The starting design is an antibody Fv set against an ATPase from Ignavibacteriota, possibly just one domain of that protein.

Target sequence: MKKLISLFAVLLFASSFSYAQESKVVEAEFKISGNCGMCKARLEKVMKIKEVKFAKWDKTTKLMKVAYLSPDITVDSLKHRAAEVGHDTDKFKADDAVYAKLPKCCLYRDNPTTH

Starting design: VH: EVQLVESGGGLVQPGGSLRLSCAASGFTFSDYLMNWVRQAPGKGLEWVGEIYSKDYSYTTHYAESVKGRFTISRDDSKNSLYLQMNSLKTEDTAVYYCARLYILIGSFSDDESYEDPWGQGTTVTVSS VL: DIVMTQTPLSLSVTPGQPASISCKSSQSLQEIFGKIFLNWVLQKPGQSPQRLIYELSKRDSGVPDRFSGSGSGTDFTLKISRVEAEDVGVYYCMQTFDGVTFGQGTKLEIK

Predicted starting complex, target first:
């Protein structure tokens, strides 16, 4: 019993060492509501953190392309950052007061096809 | 014309300190991450560290060989990059270059410069 | 840290002949939206370093088409199809995928 437990503990310990992962770059795309070049500038600026290697938002497709360090940061955290500066995503909606302070060209909720 | 000009090199004793400067011109300095690279006599290029732009809160990273002894800073109003070197060792003897090296985030397209600006270098000699 | 290992460290080439320099990274240089951040830098005698190749295979302005870069994963190569006297110097691979690290350099001389 104790010998089997000791061997099992060694295997679990070795598995833990083998499972330790270094950060790696992950690519993701997600929709962020927005209309204009000022939206693009704001969205790309909020992604300028050390964990993000690449961020580009396309005003035509509404897609944010990002390359970021996993697990140091998550795509949900990046979506939340967009919402914090007034831009809706699929998972997080911007606070109404923050949205209302956006420049007129950025008031994307006025378009019924925008989600 | 893009230019980087280093200064402040000289002779210093082990354990001493020295501050290097790099004056930038010909580009919007405040938009770019900046680097220090060194080259010991007869040796290859060694990355020393980097400092990010204001948009990244001026975050710094250092090579393990200099961590805790060297500090990179910048003054965007003066288009200037600095390297404060403390507790200097003989193995820190090198030509020190300031360089841009690469462009961060959102600049994979037409913003990438044909020029890879490196300064002319400034020589630091650490000896008794 | 990603360690970059160059071979050979020294090359002596007759003018007009090809040259090839290998660079291996200790970790895969992962593609980011189809781009690989492996660069080649040349330091000519008595000069500051200058970039030759960026994003694996893209030549900087003014770099002759006899220079080409290639590779994937951990294995990268700089080729010079016909070496000329002006090509003398030390060639460094430089990764900018995660931080910045240089290879040891390859000194190219004309024989």
């Amino acid at each position: 019993m104790k010998k089997l437990i000791s061997l099992f503990a060694v295997l679990l310990f070795a598995s833990s060492f083998s499972y330790a992962q270094e950060s790696k770059v992950v690519e993701a795309e997600f929709k962020i509501s927005g209309n204009c070049g000022m939206c693009k500038a704001r969205l790309e600026k909020v992604m300028k953190i050390k964990e993000v290697k690449f961020a580009k938002w396309d005003k035509t497709t509404k897609l944010m392309k990002v390359a970021y360090l996993s697990p140091d940061i998550t795509v949900d955290s990046l979506k939340h950052r967009a919402a914090e500066v007034g831009h809706d995503t699929d998972k997080f909606k911007a606070d109404d007061a923050v949205y209302a302070k956006l420049p007129k060209c950025c008031l994307y909720r006025d378009n019924p096809t925008t989600h | 014309e893009v230019q980087l000009v280093e200064s402040g090199g000289g002779l210093v004793q082990p354990g001493g300190s020295l501050r290097l400067s790099c004056a930038a011109s010909g580009f919007t300095f405040s938009d770019y991450l900046m680097n220090w690279v060194r080259q010991a006599p007869g040796k290859g290029l060694e990355w020393v560290g980097e400092i990010y732009s204001k948009d990244y809160s001026y975050t710094t990273h250092y090579a393990e060989s200099v961590k805790g002894r060297f500090t990179i800073s910048r003054d965007d109003s003066k288009n200037s990059l600095y390297l404060q070197m403390n507790s200097l060792k003989t193995e820190d003897t090198a030509v020190y270059y300031c360089a841009r090296l690469y462009i961060l985030i959102g600049s994979f397209s037409d913003d990438e410069s044909y020029e890879d600006p490196w300064g002319q270098g400034t020589t630091v000699t650490v000896s008794s | 840290d990603i360690v970059m290992t160059q071979t050979p460290l020294s090359l002596s080439v007759t003018p007009g002949q090809p040259a090839s320099i290998s660079c291996k990274s200790s970790q895969s240089l992962q593609e980011i939206f189809g781009k690989i951040f492996l660069n080649w830098v040349l330091q000519k005698p008595g000069q500051s370093p200058q970039r030759l190749i960026y994003e694996l295979s893209k030549r900087d302005s003014g770099v002759p088409d006899r220079f080409s870069g290639s590779g994937s994963g951990t294995d990268f190569t700089l080729k010079i199809s016909r070496v000329e006297a002006e090509d003398v110097g030390v060639y460094y691979c430089m990764q900018t995928f995660d931080g910045v690290t240089f290879g040891q350099g390859t000194k190219l001389e004309i024989k």

Residues are numbered sequentially along each chain, without an antibody numbering scheme. Every structure and binding effect described here is computed, and none has been measured.

In CDR-H2, heavy-chain Y52 rests on target K50, heavy-chain D55 forms a salt bridge with target K48, and heavy-chain Y56 lies against target K48 and I49. From CDR-H3, heavy-chain I105 meets target K53 and F54. In CDR-L1, light-chain Q30 and I32 contact target V25, while light-chain F33 sits among the target strand residues E27, F54, K65, V66 and A67. In CDR-L3, light-chain F97 reaches target V25 and K53, and light-chain D98 pairs with that lysine's charge. Each step edits the best design so far, called the reference, and is compared with it.

Step 1 makes heavy-chain Y52K and light-chain I32T, replacing residues that touch target K50 and V25, respectively. Predicted affinity decreases, and the variant has no reliable pose. Placing a lysine beside target K50 may cause repulsion, and threonine offers the valine less nonpolar surface, but either edit could be responsible.

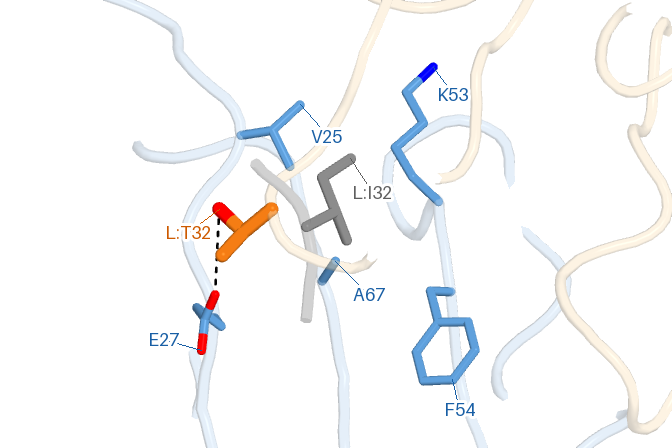
Light-chain I32T near target V25, F54 and A67, with the old side chain gray, the new one orange and target residues blue. Dashes in these pictures mark polar contacts in a single prediction; a bond that most other predictions lack is treated as absent in the text.

Step 2 combines heavy-chain I105V and F108V with light-chain F33L. The isoleucine contacts target K53 and F54, heavy-chain F108 has no steady partner, and light-chain F33 covers the strands around target E27. Computed binding goes down, and the Fv cannot be placed with confidence. All three side chains shrink, which may leave the interface poorly filled.

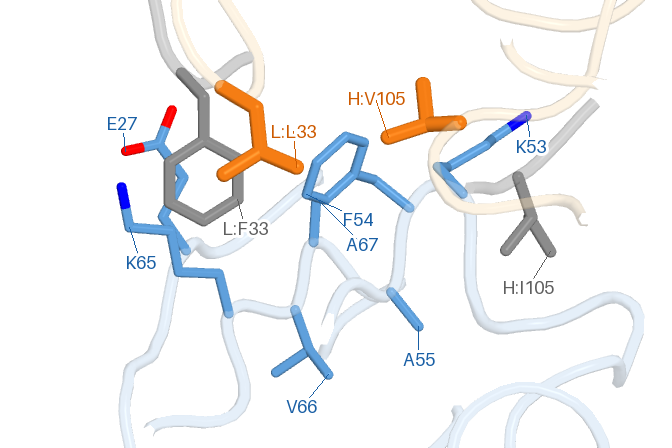
Light-chain F33L and heavy-chain I105V laid onto the earlier pose, near target E27, K53, F54 and K65.

Step 3 introduces heavy-chain F108Y and light-chain K35M, at CDR-H3 and CDR-L1 positions without consistent target contact. The pair is predicted to improve binding and becomes the reference. Light-chain M35 now lies against target F54, while the tyrosine remains unengaged. Light-chain F33 loses target A67, and light-chain D98 loses its salt bridge. A flexible, nonpolar methionine plausibly suits the aromatic ring better than lysine does, though its effect is not isolated.

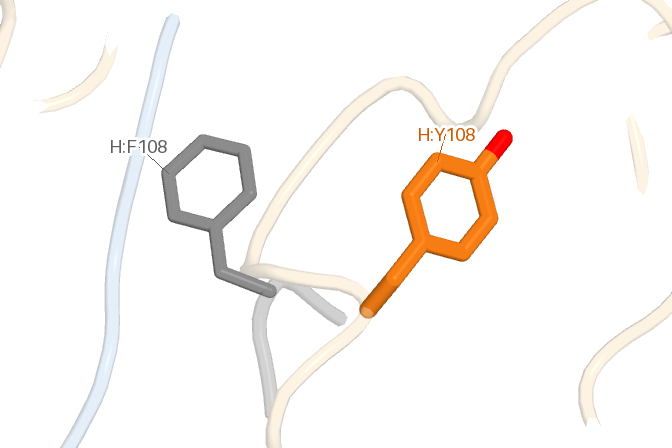
Heavy-chain F108Y, with the old binder laid onto the new pose and no target residue close enough to draw.

Step 4 tries heavy-chain I105F and light-chain F33Y. In the new reference, the isoleucine touches target K48, V52, F54 and A55, and the phenylalanine touches target E27, E29, F54, K65 and V66. The result is a predicted loss. Heavy-chain F105 reaches only target V52 and K53, while light-chain Y33 leaves target E29 and adds hydrogen bonds to the backbone of target A28 and V66. Those bonds may not repay the lost packing and the cost of stripping water from a hydroxyl.

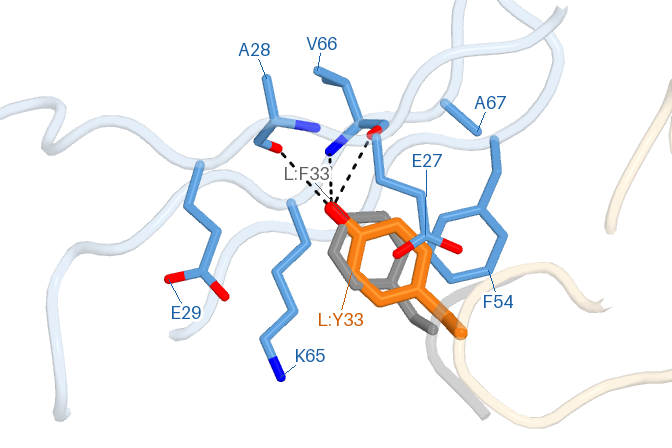
Light-chain F33Y among target E27, A28, F54, K65 and V66.

Step 5 makes heavy-chain D55S and G106D with light-chain Q30L. The original aspartate forms salt bridges with target K45 and K48, the glycine grazes target A55, and the glutamine hydrogen-bonds to the backbone of target V25. These edits are predicted to impair binding. Serine still touches target K48 but cannot pair with its charge, and the other new residues find no steady partner. CDR-H3 also loses contacts with target F54, A55 and K56, so both weaker electrostatics and a disturbed loop may contribute.

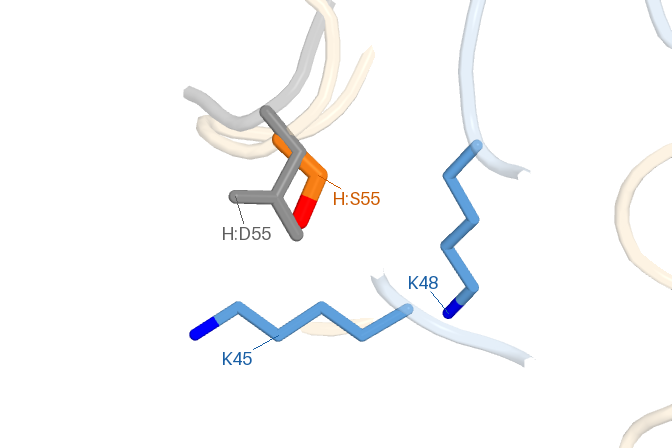
Heavy-chain D55S beside target K45 and K48.

Step 6 pairs heavy-chain S113N, at a CDR-H3 position without steady contact, with light-chain Q30P, at the glutamine bonded to target V25. Computed binding is about unchanged, and the reference stays. Neither new residue engages the target, suggesting that this hydrogen bond is dispensable, unless the asparagine compensates.

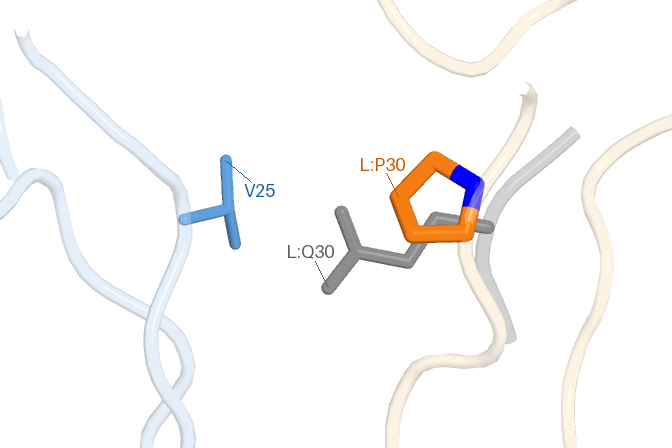
Light-chain Q30P beside target V25.

Step 7 brings heavy-chain L104I together with light-chain F33L. The original leucine only brushes target K53, whereas the phenylalanine spans the strands from target E27 to V66. Predicted affinity decreases sharply, with no dependable pose. Leucine may be a poor substitute for a broad, flat ring, although the β-branched isoleucine could also distort CDR-H3.

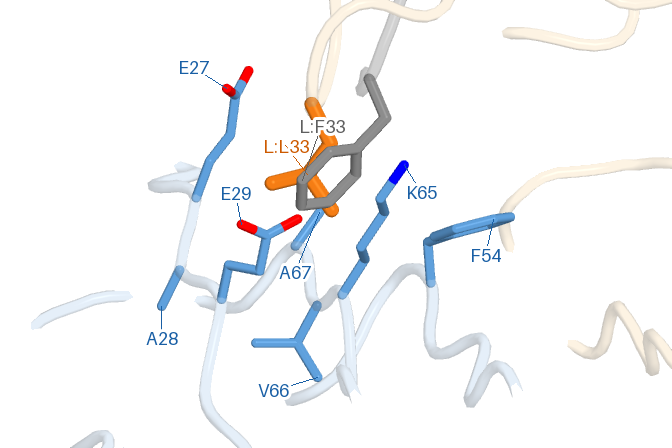
Light-chain F33L among target E27, F54, K65 and V66.

Step 8 makes heavy-chain D110Q and light-chain E31W. The aspartate, in CDR-H3, forms salt bridges with target K40 and K56, and the glutamate lightly touches target E27. A large predicted loss follows, leaving the pose uncertain. Removing two negative charges may weaken attraction to this lysine-rich surface, and tryptophan may be hard to accommodate.

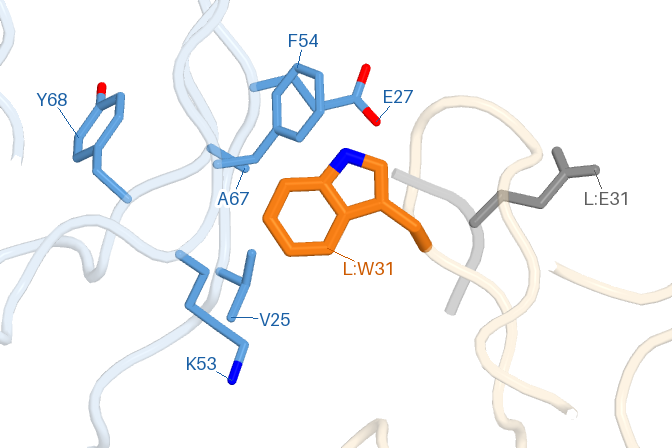
Light-chain E31W laid onto the earlier pose, near target V25, E27 and F54.

Step 9 removes one hydroxyl and adds another through heavy-chain Y56F and light-chain F33Y. The old tyrosine lies on target K48 and I49, and the old phenylalanine on the patch around target F54. Computed binding goes down steeply, and no trustworthy pose emerges. Both rings survive, so the placement of hydroxyls may matter, but there are no contacts to show how.

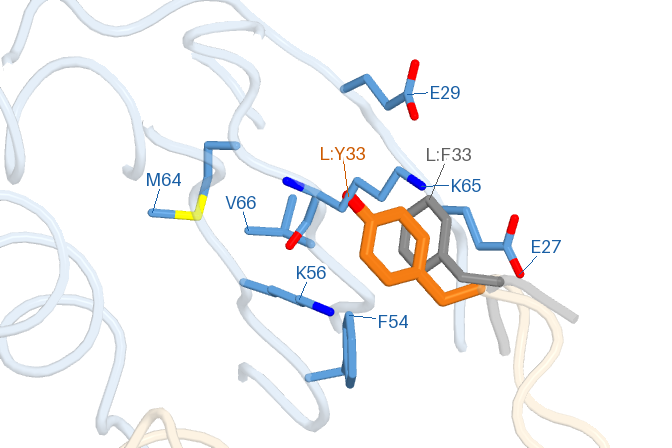
Light-chain F33Y laid onto the earlier pose, near target E27, F54, K65 and V66.

Step 10 tests heavy-chain Y56F with light-chain Q30L, changing the ring on target K48 and I49 and the amide bonded to target V25. The combination is predicted to diminish binding. Phenylalanine keeps the tyrosine's partners, leucine makes no lasting contact, and heavy-chain I105 slips off target F54. Since step 6 tolerates losing the same hydrogen bond, that alone is an unlikely explanation, and the cause remains unclear.

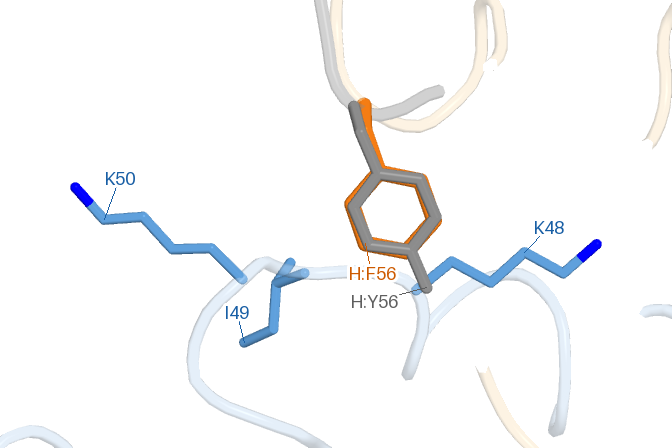
Heavy-chain Y56F beside target K48, I49 and K50.

Step 11 combines heavy-chain D55N, at the partner of target K45 and K48, with light-chain F33V, at the ring lying across the target strands. Predicted affinity decreases greatly, and the binding geometry is unresolved. Asparagine lacks the charge and valine lacks the reach, so two separate anchors probably weaken together.

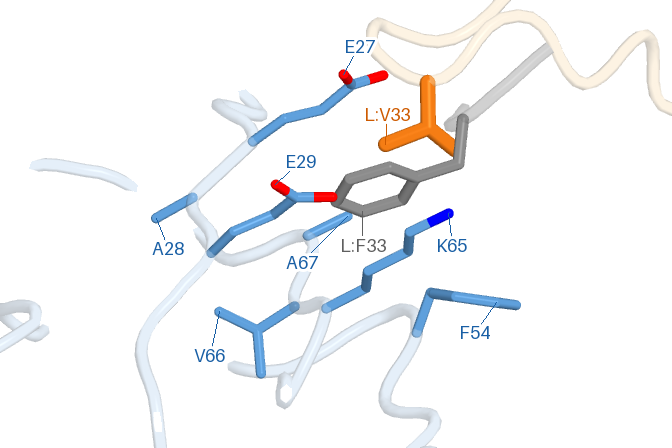
Light-chain F33V laid onto the earlier pose, near target E27, F54, K65 and V66.

Step 12 makes heavy-chain D55S and I105F with light-chain I32V. The aspartate pairs with target K45 and K48, the heavy-chain isoleucine touches target K48, V52, F54 and A55, and the light-chain isoleucine meets target F54 and A67. This brings a predicted loss. Serine and valine only skim the target, and phenylalanine again settles on target V52 and K53. Light-chain F33 regains target A67, apparently too little to offset the missing salt bridges and looser packing.

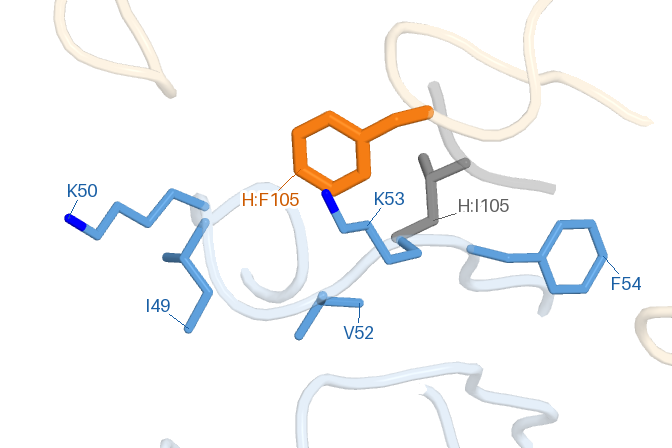
Heavy-chain I105F near target V52, K53 and F54, with the old binder laid onto the new pose.

Step 13 introduces heavy-chain S113K and Y114D, at neighbouring CDR-H3 positions with no stable target contact. Computed binding goes up, and both edits enter the reference. Neither new residue engages the target, but heavy-chain L104 now rests on target K53 and F54, while heavy-chain I105 releases target F54 and A55. The effect is probably indirect, perhaps through a change in loop shape.

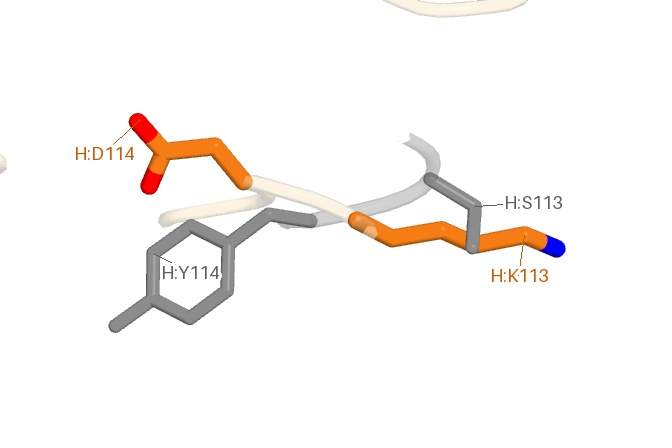
Heavy-chain S113K and Y114D, with the old binder laid onto the new pose and no target residue close enough to draw.

Step 14 tries heavy-chain Y108N and light-chain E31Y. In this reference the tyrosine lies against target K48 and F54, while the glutamate still grazes target E27. The pair is predicted to impair binding. Asparagine holds no steady contact, the new tyrosine only brushes target E27, and the pose shifts. Light-chain I32 gains target F54 and A67, but heavy-chain D55 loses target K48. The heavy-chain ring may have helped hold the Fv in position.

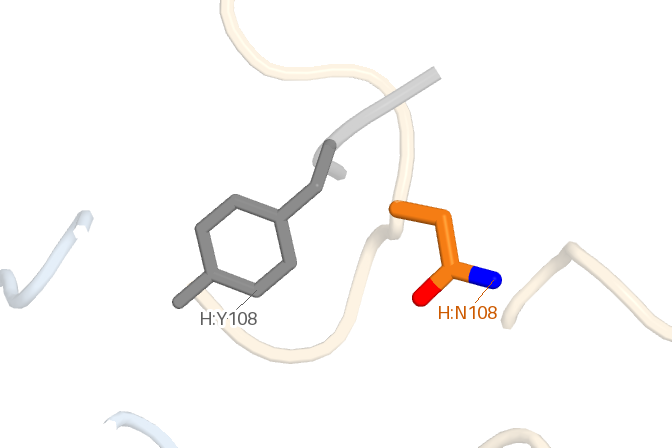
Heavy-chain Y108N, with the old binder laid onto the new pose and no target residue within drawing range.

Step 15 makes heavy-chain Y56D and light-chain F33H, replacing the rings on target K48 and on the patch around target F54. The predicted loss is large, with no reliable placement of the Fv. Both replacements are smaller and more polar, so they likely sacrifice packing, even though aspartate might seem a natural partner for a lysine.

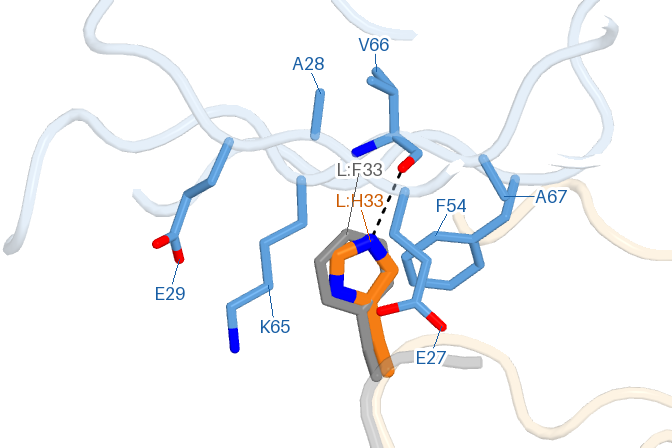
Light-chain F33H among target E27, E29, F54 and K65.

Step 16 pairs heavy-chain I103R, at a CDR-H3 position lacking steady contact, with light-chain E31Q, at the edge of target E27. Predicted affinity decreases. Contacts at the edited positions stay as they were, but heavy-chain L104 leaves target K53 and F54, heavy-chain I105 trades target K53 for F54, and light-chain I32 gains target V25. Loop rearrangement could be the cause, as could a more positive binder facing the target's lysines.

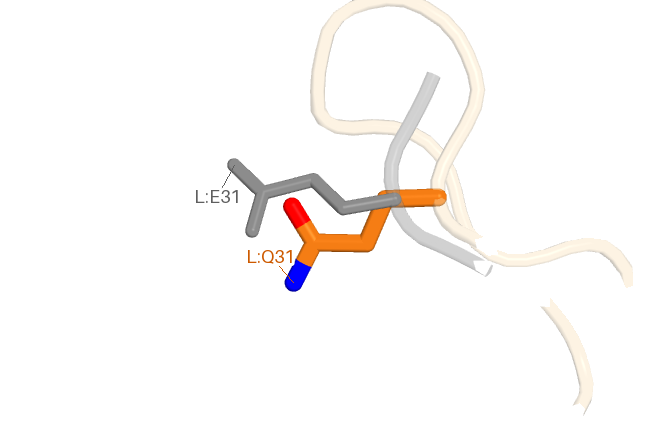
Light-chain E31Q, with no target residue close enough to draw.

Step 17 makes heavy-chain I105Q, Y108F and D110N. The isoleucine now touches only target K53, the tyrosine lies on target K48 and F54, and the aspartate pairs with target K40. Together the edits are predicted to boost binding, and they are carried forward. Heavy-chain Q105 hydrogen-bonds to target K53 and to the backbone of target I49, K50 and V52. Heavy-chain F108 nestles against target K48, K53, F54 and A55 and makes a backbone hydrogen bond to target K56, which the asparagine only grazes. Heavy-chain S109 gains a hydrogen bond to target K48, and light-chain I32 reaches target A67. Glutamine's amide can both donate and accept hydrogen bonds, which likely suits the exposed backbone of this target loop, but the three edits share the credit.

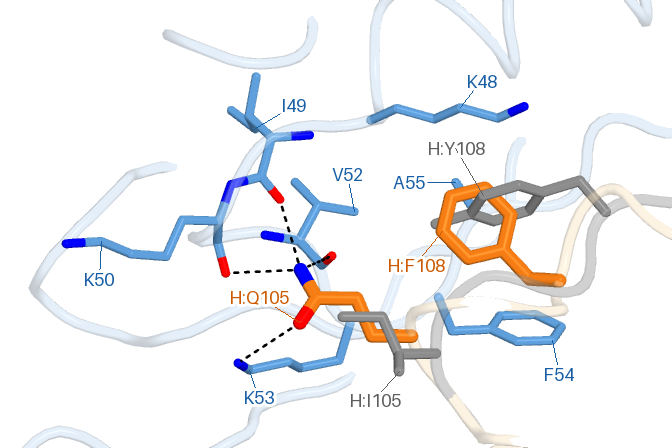
Heavy-chain Y108F and I105Q against the target stretch from K48 to A55.

The design from step 17 is the best overall, with a confidently modelled interface and a large predicted gain over the start. It carries light-chain K35M and heavy-chain I105Q, D110N, S113K and Y114D, with heavy-chain position 108 back at phenylalanine.

Final design: VH: EVQLVESGGGLVQPGGSLRLSCAASGFTFSDYLMNWVRQAPGKGLEWVGEIYSKDYSYTTHYAESVKGRFTISRDDSKNSLYLQMNSLKTEDTAVYYCARLYILQGSFSNDEKDEDPWGQGTTVTVSS VL: DIVMTQTPLSLSVTPGQPASISCKSSQSLQEIFGMIFLNWVLQKPGQSPQRLIYELSKRDSGVPDRFSGSGSGTDFTLKISRVEAEDVGVYYCMQTFDGVTFGQGTKLEIK

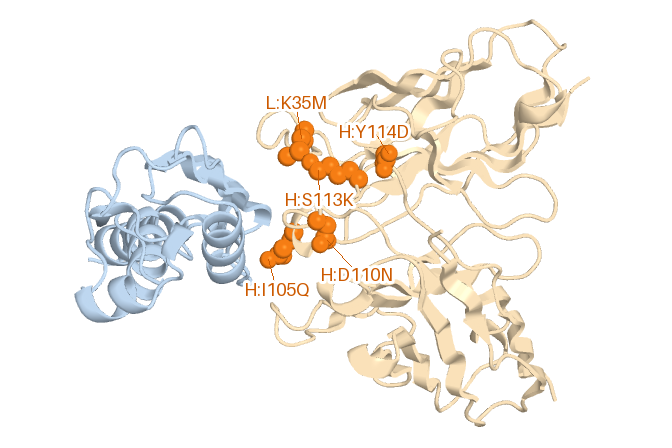
The whole final complex, with the target pale blue, the binder pale orange and side chains that differ from the start as orange spheres.

The predictions favor a binder that surrounds target F54 and the adjoining strands with nonpolar side chains: phenylalanine at light-chain 33, methionine at light-chain 35, isoleucine at light-chain 32, leucine at heavy-chain 104 and an aromatic ring at heavy-chain 108. For the target's helix and loop, they favor aspartate at heavy-chain 55 facing target K45 and K48, tyrosine at heavy-chain 56, and glutamine at heavy-chain 105 to engage the backbone. Heavy-chain K113 and D114 appear to help indirectly, while the hydrogen bond from light-chain Q30 and the charge at heavy-chain 110 seem negotiable.

The predictions disfavor variants that replace light-chain F33 or E31 or heavy-chain Y56, neutralize heavy-chain D55, remove the ring at heavy-chain 108, or put valine or phenylalanine at heavy-chain 105. Because every step changes several residues, these preferences are inferred from combinations, and the most often repeated is to keep light-chain F33.